# Nanobody design against LptC

The target is the LPS export ABC transporter periplasmic protein LptC from Gemmatimonadota.

Target sequence: MRHASRVVVMALAALGAACQNSAPPVPVASRTILPDSANQMMFGVRFNLADNGLRRAELFADTAYMYDENTRTELRKVNATFFKQGTGEKDATMTSLQATYNTRLGSMEGRGKVVVISADGRKLETPQLRYDPAKNEISSDSAFVMTEGRRRSEGIGFTSDPDLKTIRVFRNWKASGERVPIPKQ

Starting nanobody, numbered sequentially along the chain: QVQLQESGGGSVQAGGSLRLSCVASGSIFSILRTDWYRQAPGKQRELVAGITSGGRTTYGDFVKGRFTISRDNAKNTVYLQMDSLKPEDTAVYYCAALAFDQGLTLDRYWGHGTQVTVSS

Predicted structure:
């Protein structure tokens, strides 16, 4: 883990010999690759996303870049878990190539090969997705594809809970197969 | 873990002033922003003011220039100067901080609240 002028790097941690530090990542180590305006750079960060003390999601990112006097965080290699209210059980997971975290709103936007997988096996793919922990709602204005087994639906724009059981599609909804949830419009 | 402690609440007559303080302590890596919220009986909690680590401020619409948020980084302390207080400002005031702990986990931490009472 190695880089550049205004970047503070924290590896967890310590590290040489034995076991835990299995990821010095794309370090790379060249200053010419780093974002010029970043205030700080961190590795192996975790975000707890909650609403009034209620845990909604936990997100891990391989790399975080802090911008705009720490008001905007840009994340790389994102993996998130959404939790069921009351039990703490997994409700869904999400992965994306990058995300933006807004410190004022507590909200998150994932971008690049976004994949949501519900605990019940529904899968949604889209290039972009927003998450609002206050509403516990995922949404997008982009095209998406949702699959469950052999059933497929698609459209442009949606809102849903992270479990994908009830999805509202904005435009161009198409579906095939039995048991595809009918969007509420 | 990060802990927040509010102080400076109390009773004052309308038109008076109070200064609230919020001190952060514990295993802090960095604090990204600190906010003041308030909640009156029977009402929803609402944002009063917020300040980022870089000093950028935000105020709730009802503040109308009467309150000023500031911070002292050396003391991990955020202040809310409240001037021209009205009976409508009576509430419990809570400090909240969005912070990374030493394990690089970002979370929001809350203080216990301090009572502000403005009498007519």
């Amino acid at each position: 883990m190695r880089h550049a002028s205004r970047v503070v790097v924290m590896a967890l941690a310590a590290l040489g010999a034995a076991c835990q530090n299995s990821a010095p990542p794309v370090p790379v180590a060249s200053r010419t690759i780093l974002p010029d305006s970043a205030n700080q750079m961190m590795f192996g960060v975790r975000f707890n996303l909650a609403d009034n003390g209620l845990r909604r999601a936990e997100l891990f990112a391989d790399t975080a870049y802090m911008y705009d006097e720490n008001t905007r965080t840009e994340l790389r290699k994102v993996n998130a878990t959404f939790f069921k209210q009351g039990t703490g059980e997994k409700d869904a997971t999400m992965t994306s190539l990058q995300a933006t975290y807004n410190t004022r709103l507590g909200s998150m936007e994932g971008r690049g090969k976004v994949v949501v997988i519900s605990a019940d096996g529904r899968k949604l793919e889209t290039p972009q997705l927003r998450y609002d922990p206050a509403k516990n709602e995922i949404s997008s204005d982009s095209a998406f594809v949702m699959t469950e087994g052999r059933r497929r639906s698609e459209g442009i724009g949606f809102t849903s809970d992270p479990d994908l059981k009830t999805i509202r599609v904005f435009r161009n909804w198409k579906a095939s197969g039995e048991r595809v949830p009918i969007p509420k419009q | 873990q990060v802990q927040l402690q509010e102080s400076g609440g109390g009773s004052v007559q309308a038109g008076g002033s109070l200064r609230l303080s919020c001190v952060a302590s514990g295993s802090i890596f960095s604090i990204l922003r600190t906010d003041w919220y308030r909640q009156a009986p029977g009402k929803q909690r609402e944002l009063v003011a917020g300040i980022t680590s870089g000093g950028r401020t935000t105020y709730g619409d009802f503040v109308k220039g009467r309150f000023t948020i500031s911070r002292d980084n050396a003391k991990n302390t955020v202040y809310l100067q409240m001037d021209s207080l009205k009976p409508e400002d009576t509430a419990v005031y809570y400090c909240a901080a969005l912070a990374f702990d030493q394990g690089l986990t970002l979370d929001r931490y809350w203080g216990h609240g301090t009572q502000v009472t403005v009498s007519s």

All structures and binding outcomes here are computed predictions, not measurements.

## 1. L32N and F100S

The binder's Leu32, in CDR1, rests against target Met66 and Asn70, while its Phe100, in CDR3, covers target Met42, Val45 and Phe47. With both replaced, the mutant is expected to be a much weaker binder than the starting design. No reliable binding pose emerges. Small polar side chains probably leave this largely hydrophobic surface uncovered, though either replacement could be responsible.

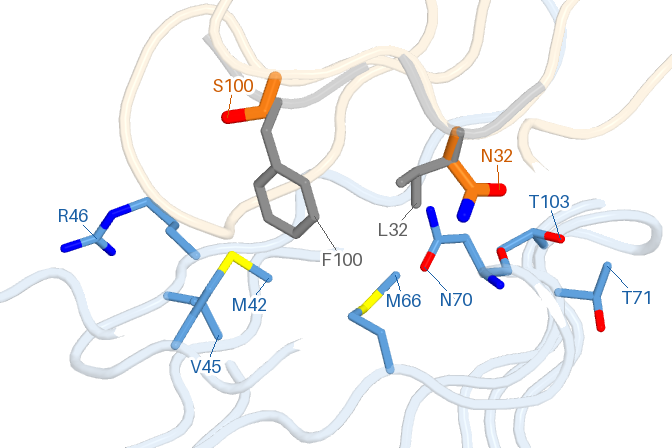
L32N and F100S near target Met42, Val45, Met66 and Asn70, with old side chains gray, new ones orange and target residues blue. Only one of the repeated predictions is pictured each time, with dashes for its possible hydrogen bonds; the text counts only contacts that most of the models share.

## 2. D107S

Asp107, in the binder's CDR3, lies against target Asn48 and hydrogen-bonds to it. Serine here is expected to make a far weaker binder than the starting design. The hydrogen bond survives, but the packing does not. The smaller, uncharged side chain may fit less well in this setting, although that modest difference hardly explains so large a drop.

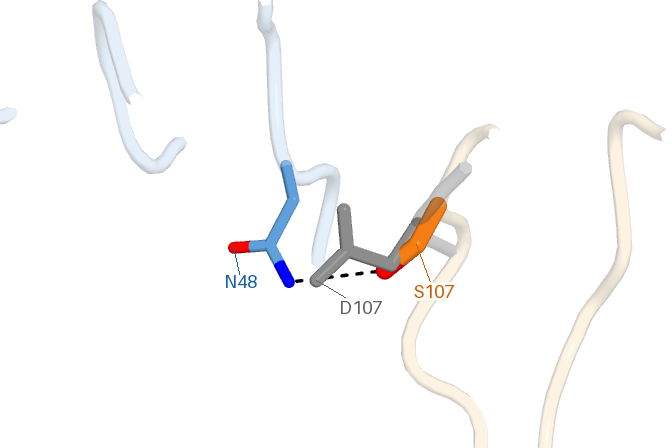
D107S beside target Asn48.

## 3. T52K and L98F

The binder's Thr52, in CDR2, touches target Thr71, and its Leu98, in CDR3, sits against target Tyr101 and Thr103. The prediction is a much weaker binder, so the starting design stays. The mutant has no dependable pose. Lysine adds length and charge and phenylalanine adds a rigid ring, and either might crowd the interface.

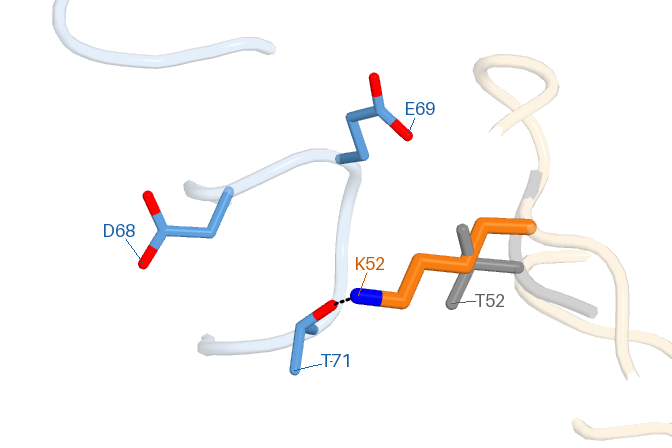
T52K near target Asp68, Glu69 and Thr71.

## 4. L104G and D107S

In CDR3, the binder's Leu104 contacts target Met42 and Val45 and forms a backbone hydrogen bond with target Arg46. Its Asp107 bonds to target Asn48. This mutant is also expected to be a far weaker binder.

Ser107 keeps its bond, but Gly104 only grazes target Arg46. The nanobody shifts, gaining bonds to Arg46 from its Gly103 and Thr105 while its Phe100 leaves target Phe47. Glycine plausibly removes a hydrophobic anchor, but D107S alone already causes a large predicted loss.

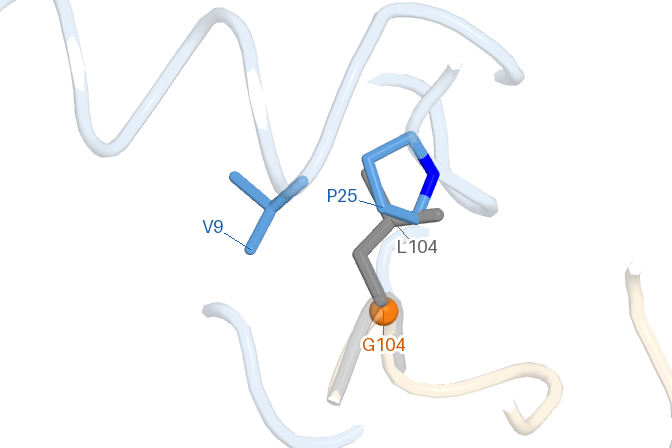
L104G with target Val9 and Pro25.

## 5. F29M and T52N

The binder's Phe29, in CDR1, leans on target Met42, and its Thr52 on target Thr71. The mutant is expected to bind about as well as the starting design, and neither replacement is kept. Met29 finds no lasting partner, and Asn52 just brushes target Glu69 and Thr71. The original contacts may be dispensable, or a new hydrogen bond from binder Thr105 to target Arg46 may offset their loss.

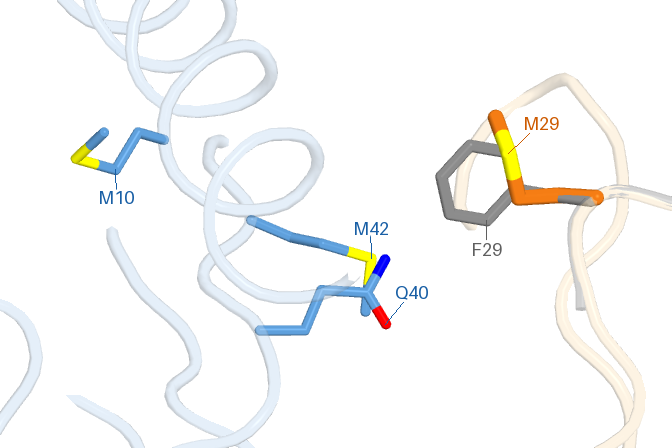
F29M near target Met10, Gln40 and Met42.

## 6. G54F and R56K

In CDR2, the binder's Gly54 scarcely reaches target Glu69, while its Arg56 hydrogen-bonds to target Thr71. Predicted binding is essentially unchanged, so the starting design remains. Phe54 spreads over target Asn39, Glu69 and Asn70, but Lys56 lacks the hydrogen bond and binder Thr52 loses touch with Thr71. The gains and losses may simply cancel.

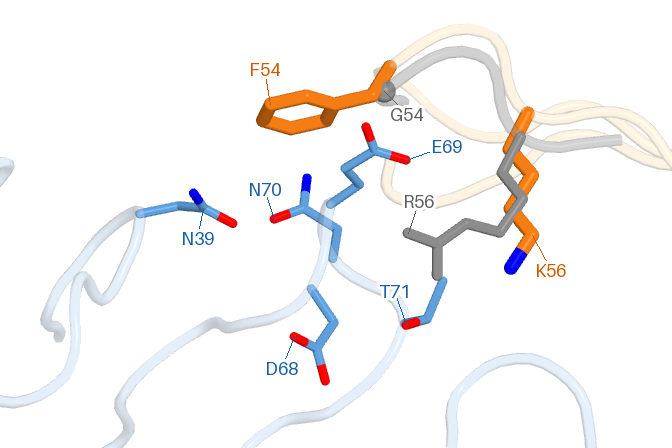
G54F and R56K near target Asn39, Glu69, Asn70 and Thr71.

## 7. S30L

Ser30, in the binder's CDR1, has no consistent contact with the target. With leucine there, the mutant is expected to be a stronger binder and becomes the best design so far. Leu30 settles against target Met66, which binder Leu32 also touches. Covering more of this nonpolar side chain probably outweighs the lost packing between binder Arg33 and target Arg104.

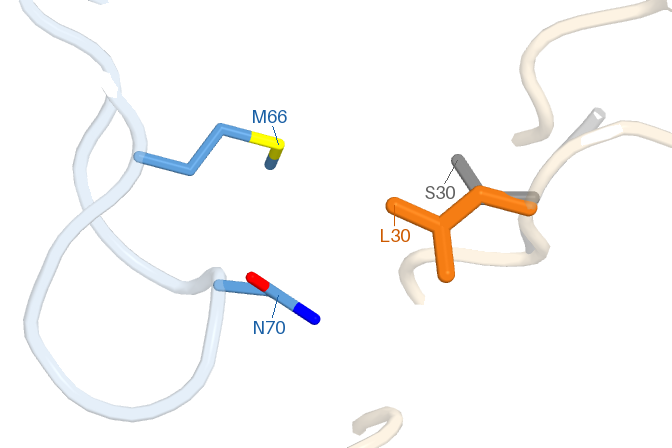
S30L beside target Met66 and Asn70.

## 8. L32N and L104V

In the S30L design, the binder's Leu32 touches target Met66 and Thr103. Its Leu104 lies on target Met42 and Val45, with a backbone bond to target Arg46. A much weaker binder is expected from replacing both, and no credible pose is found. Asparagine is polar and valine has a shorter reach, so each could undermine a hydrophobic contact.

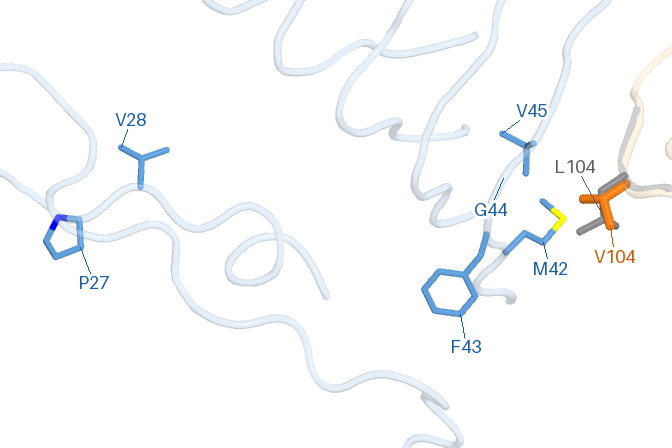
L104V near target Pro27, Met42, Phe43 and Val45.

## 9. L106I

The binder's Leu106, in CDR3, forms backbone hydrogen bonds with target Arg46 and Asn48, and its side chain meets target Phe47 and Tyr101. Isoleucine is expected to give a far weaker binder than the best design so far. The mutant does not settle into a reliable pose. Isoleucine is the same size as leucine but branches at the beta carbon, which may be awkward where the two backbones run close together.

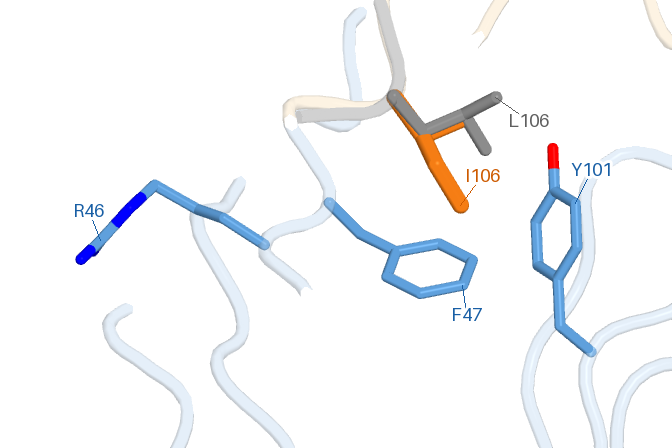
L106I near target Arg46, Phe47 and Tyr101.

## 10. L106N

The same binder leucine, bonded to target Arg46 and Asn48 and resting on Phe47 and Tyr101, becomes asparagine. The mutant is expected to be neither a stronger nor a weaker binder, and Leu106 stays. Asn106 preserves the backbone bonds and the Phe47 contact but gives up Tyr101. Like leucine, asparagine branches at the gamma carbon, which suggests that shape matters more here than hydrophobicity.

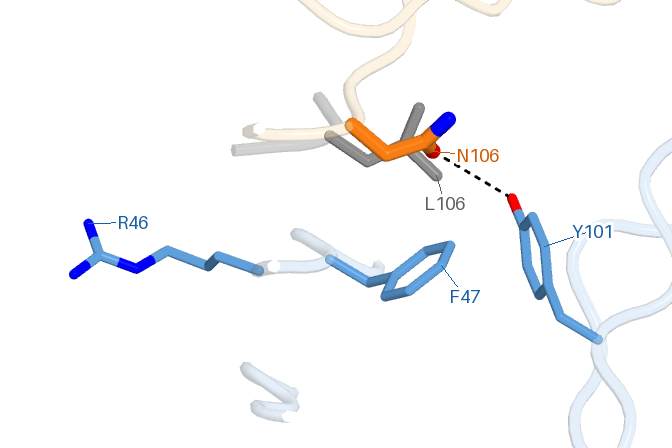
L106N near target Arg46, Phe47 and Tyr101.

## 11. G54R and L98I

The binder's Gly54 lies just within reach of target Glu69, and its Leu98 now rests on target Tyr101. Together the replacements are expected to yield a weaker binder, and both are dropped.

Arg54 lies against Glu69, while Ile98 trades Tyr101 for target Thr103. The pose moves, separating binder Thr52 from target Thr71 and breaking binder Ser53's bond to the Glu69 backbone. Placing a positive charge near the glutamate apparently does not make up for this rearrangement.

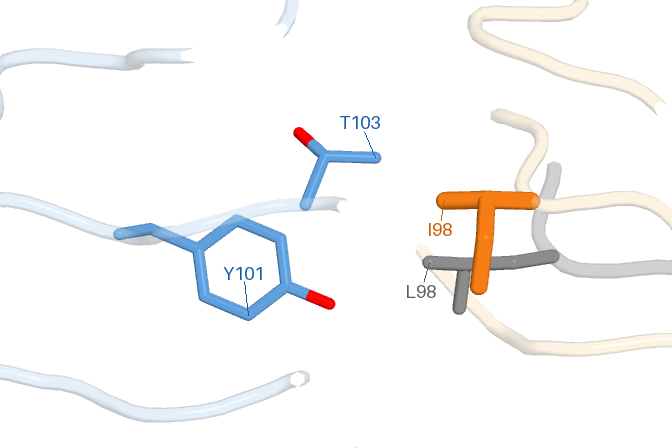
L98I beside target Tyr101 and Thr103.

## 12. L104M

The binder's Leu104 sits on target Met42 and Val45, its backbone bonded to target Arg46. Methionine is expected to make a much weaker binder than the best design so far.

Met104 instead contacts target Phe47 and bonds to the backbone of target Asn48, so CDR3 has slid along the target strand. The binder's Phe29 and Leu32 come away from target Met42 and Met66. Hydrophobicity alone seems insufficient here, and leucine's shape may hold the loop in register.

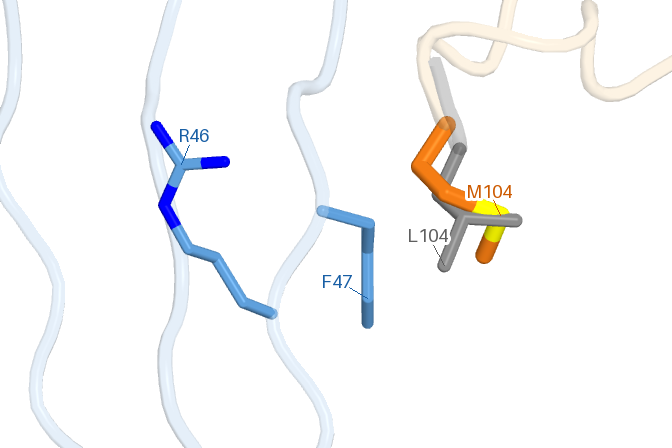
L104M near target Arg46 and Phe47.

## 13. L104V and T105W

The binder's Leu104 contacts target Met42, Val45 and Arg46, and neighboring Thr105 lies along Arg46. This mutant is expected to be a far weaker binder. As in mutant 8, which also carries Val104, no trustworthy pose appears. That casts suspicion on the valine, but the bulky tryptophan could also obstruct the pairing of the backbones.

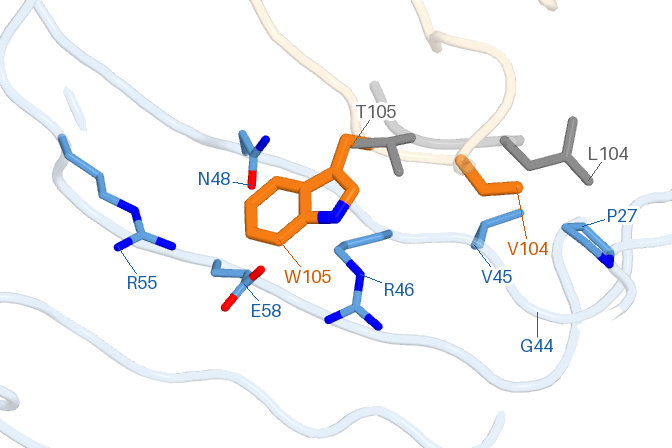
L104V and T105W near target Pro27, Val45, Arg46 and Asn48.

## 14. T52L and D107S

The binder's Thr52 touches target Thr71, and its Asp107 both contacts and bonds to target Asn48. The pair is expected to produce a stronger binder, and it joins S30L in the best design so far.

Leu52 only skims target Thr71 and Thr103, and Ser107 retains the hydrogen bond. The pose shifts, letting binder Arg33 bond to the backbone of target Arg104 as binder Phe100 leaves target Val45. The gain may come from this reseating. D107S is unfavorable in the starting design, so its effect seems to depend on context, unless Leu52 more than compensates for it.

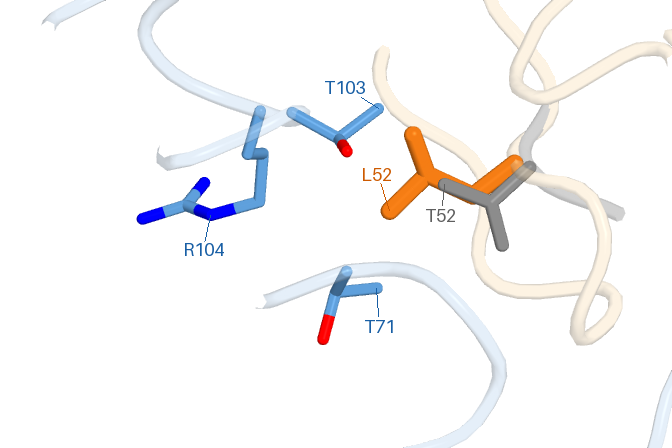
T52L near target Thr71, Thr103 and Arg104.

## 15. G54I and T105K

The binder's Gly54 makes only glancing contact with target Glu69, and its Thr105 rests on target Arg46. Compared with mutant 14, this one is expected to be a weaker binder and is set aside. Ile54 reaches target Glu69 and Thr71, but binder Ser53 loses its bond to target Asn70. Lys105 stays against Arg46, where like charges may repel. Either effect could explain the decline.

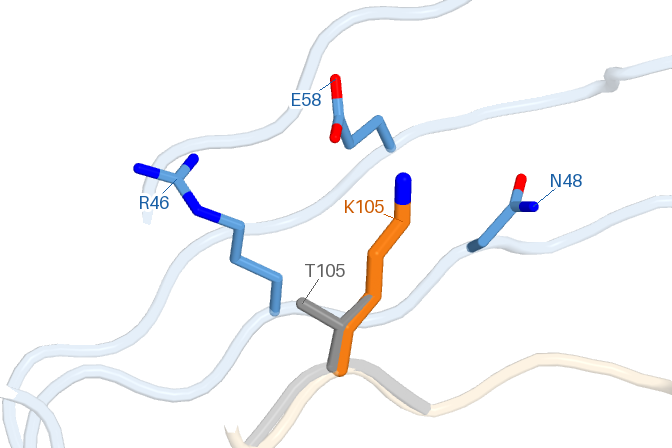
T105K near target Arg46, Asn48 and Glu58.

## 16. L104I and L106Y

The binder's Leu104 now touches target Met42, and its Leu106 touches target Phe47 and Tyr101. Both form backbone bonds to the target strand. A much weaker binder is expected, and both leucines stay.

The backbone bonds persist, Ile104 adds target Val45, and Tyr106 adds target Leu49 and a hydrogen bond to Tyr101. However, binder Leu98 loses Tyr101 and binder Phe29 loses target Gln40. The tyrosine may displace its neighbors, but the contacts do not account for the size of the drop.

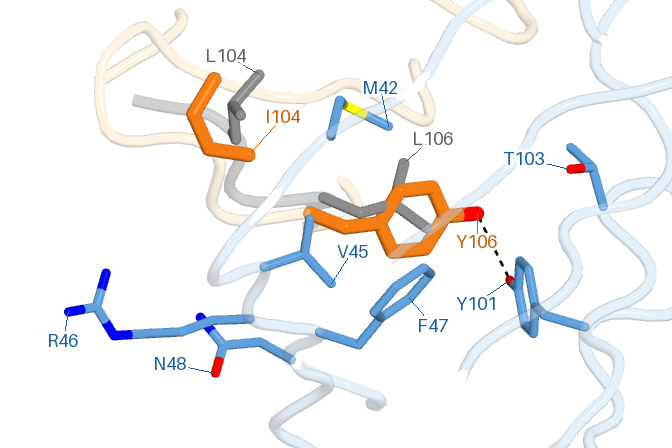
L104I and L106Y near target Met42, Val45, Phe47 and Tyr101.

## 17. G54N and R56S

The binder's Gly54 hardly touches target Glu69, and its Arg56 by now has no stable partner. The mutant is expected to be a stronger binder and takes over as the best design so far.

Asn54 fits against target Glu69 and Thr71, and Ser56 hydrogen-bonds to target Arg104. Binder Leu30 reaches target Asn70, and binder Ser53 switches its bond to that residue's backbone. Small polar groups seem to suit these polar loops, and removing a positive charge near Arg104 may help. The two contributions cannot be separated.

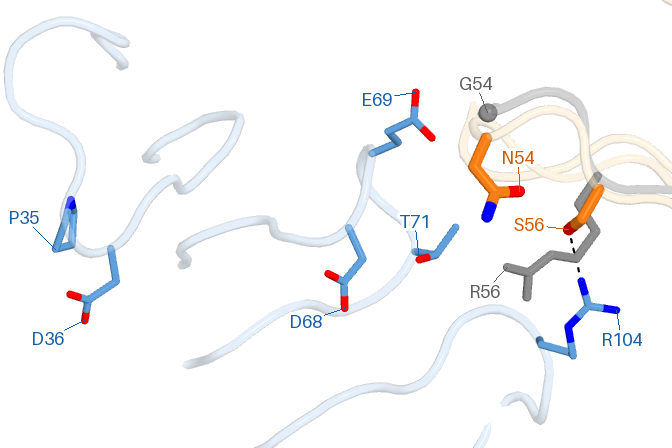
G54N and R56S near target Glu69, Thr71 and Arg104.

## 18. N54L and T105V

The binder's Asn54 contacts target Glu69 and Thr71, and its Thr105 contacts target Arg46. Making both nonpolar is expected to give a weaker binder, so neither replacement is kept. Val105 still meets Arg46, but Leu54 retains only Glu69, and binder Leu30 and Ser53 both lose target Asn70. These losses point tentatively to a poorer fit around position 54, though the missing threonine hydroxyl may matter too.

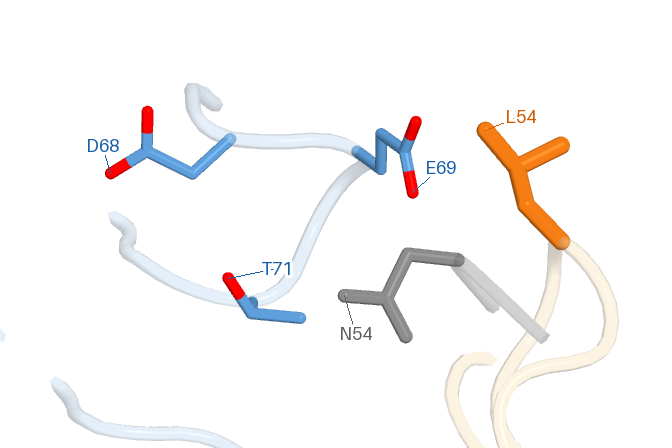
N54L near target Asp68, Glu69 and Thr71.

## What the predictions favor

The best design overall is mutant 17, carrying S30L, T52L, G54N, R56S and D107S. It is expected to be a much stronger binder than the starting design, and its interface is predicted with confidence.

Final sequence: QVQLQESGGGSVQAGGSLRLSCVASGSIFLILRTDWYRQAPGKQRELVAGILSNGSTTYGDFVKGRFTISRDNAKNTVYLQMDSLKPEDTAVYYCAALAFDQGLTLSRYWGHGTQVTVSS

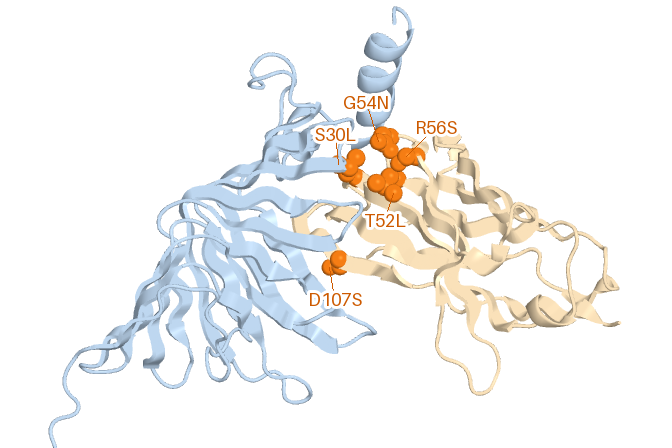
The final complex, with the target pale blue, the binder pale orange and side chains that differ from the start as orange spheres.

The predictions favor a CDR3 whose positions 104 and 106 pair with the backbone of target Arg46 and Asn48. Binder position 104 prefers leucine over every alternative tried, although only methionine is tested alone. Position 106 accepts leucine or asparagine but not isoleucine. Thr105 lies along target Arg46, and position 107 supplies a polar partner for Asn48.

Beside this pairing, the favored side chains are hydrophobic. The binder's Phe100 covers target Met42, Phe47 and Met66, its Leu30 and Leu32 also meet Met66, and its Leu98 rests on target Tyr101. At the target's loops, the favored arrangement is mostly polar: binder Ser53 and Asn54 face Glu69 to Thr71, and binder Arg33, Ser56 and Thr58 bond to Arg104, with Leu52 against Thr71 and Arg104.

The predictions argue against reshaping binder Leu104, introducing beta branching at 106 and, less certainly, putting polar residues at 32 and 100. Large side chains at 54 bring no predicted gain in the combinations tried, and extra contacts seem to offer little when they disturb existing ones.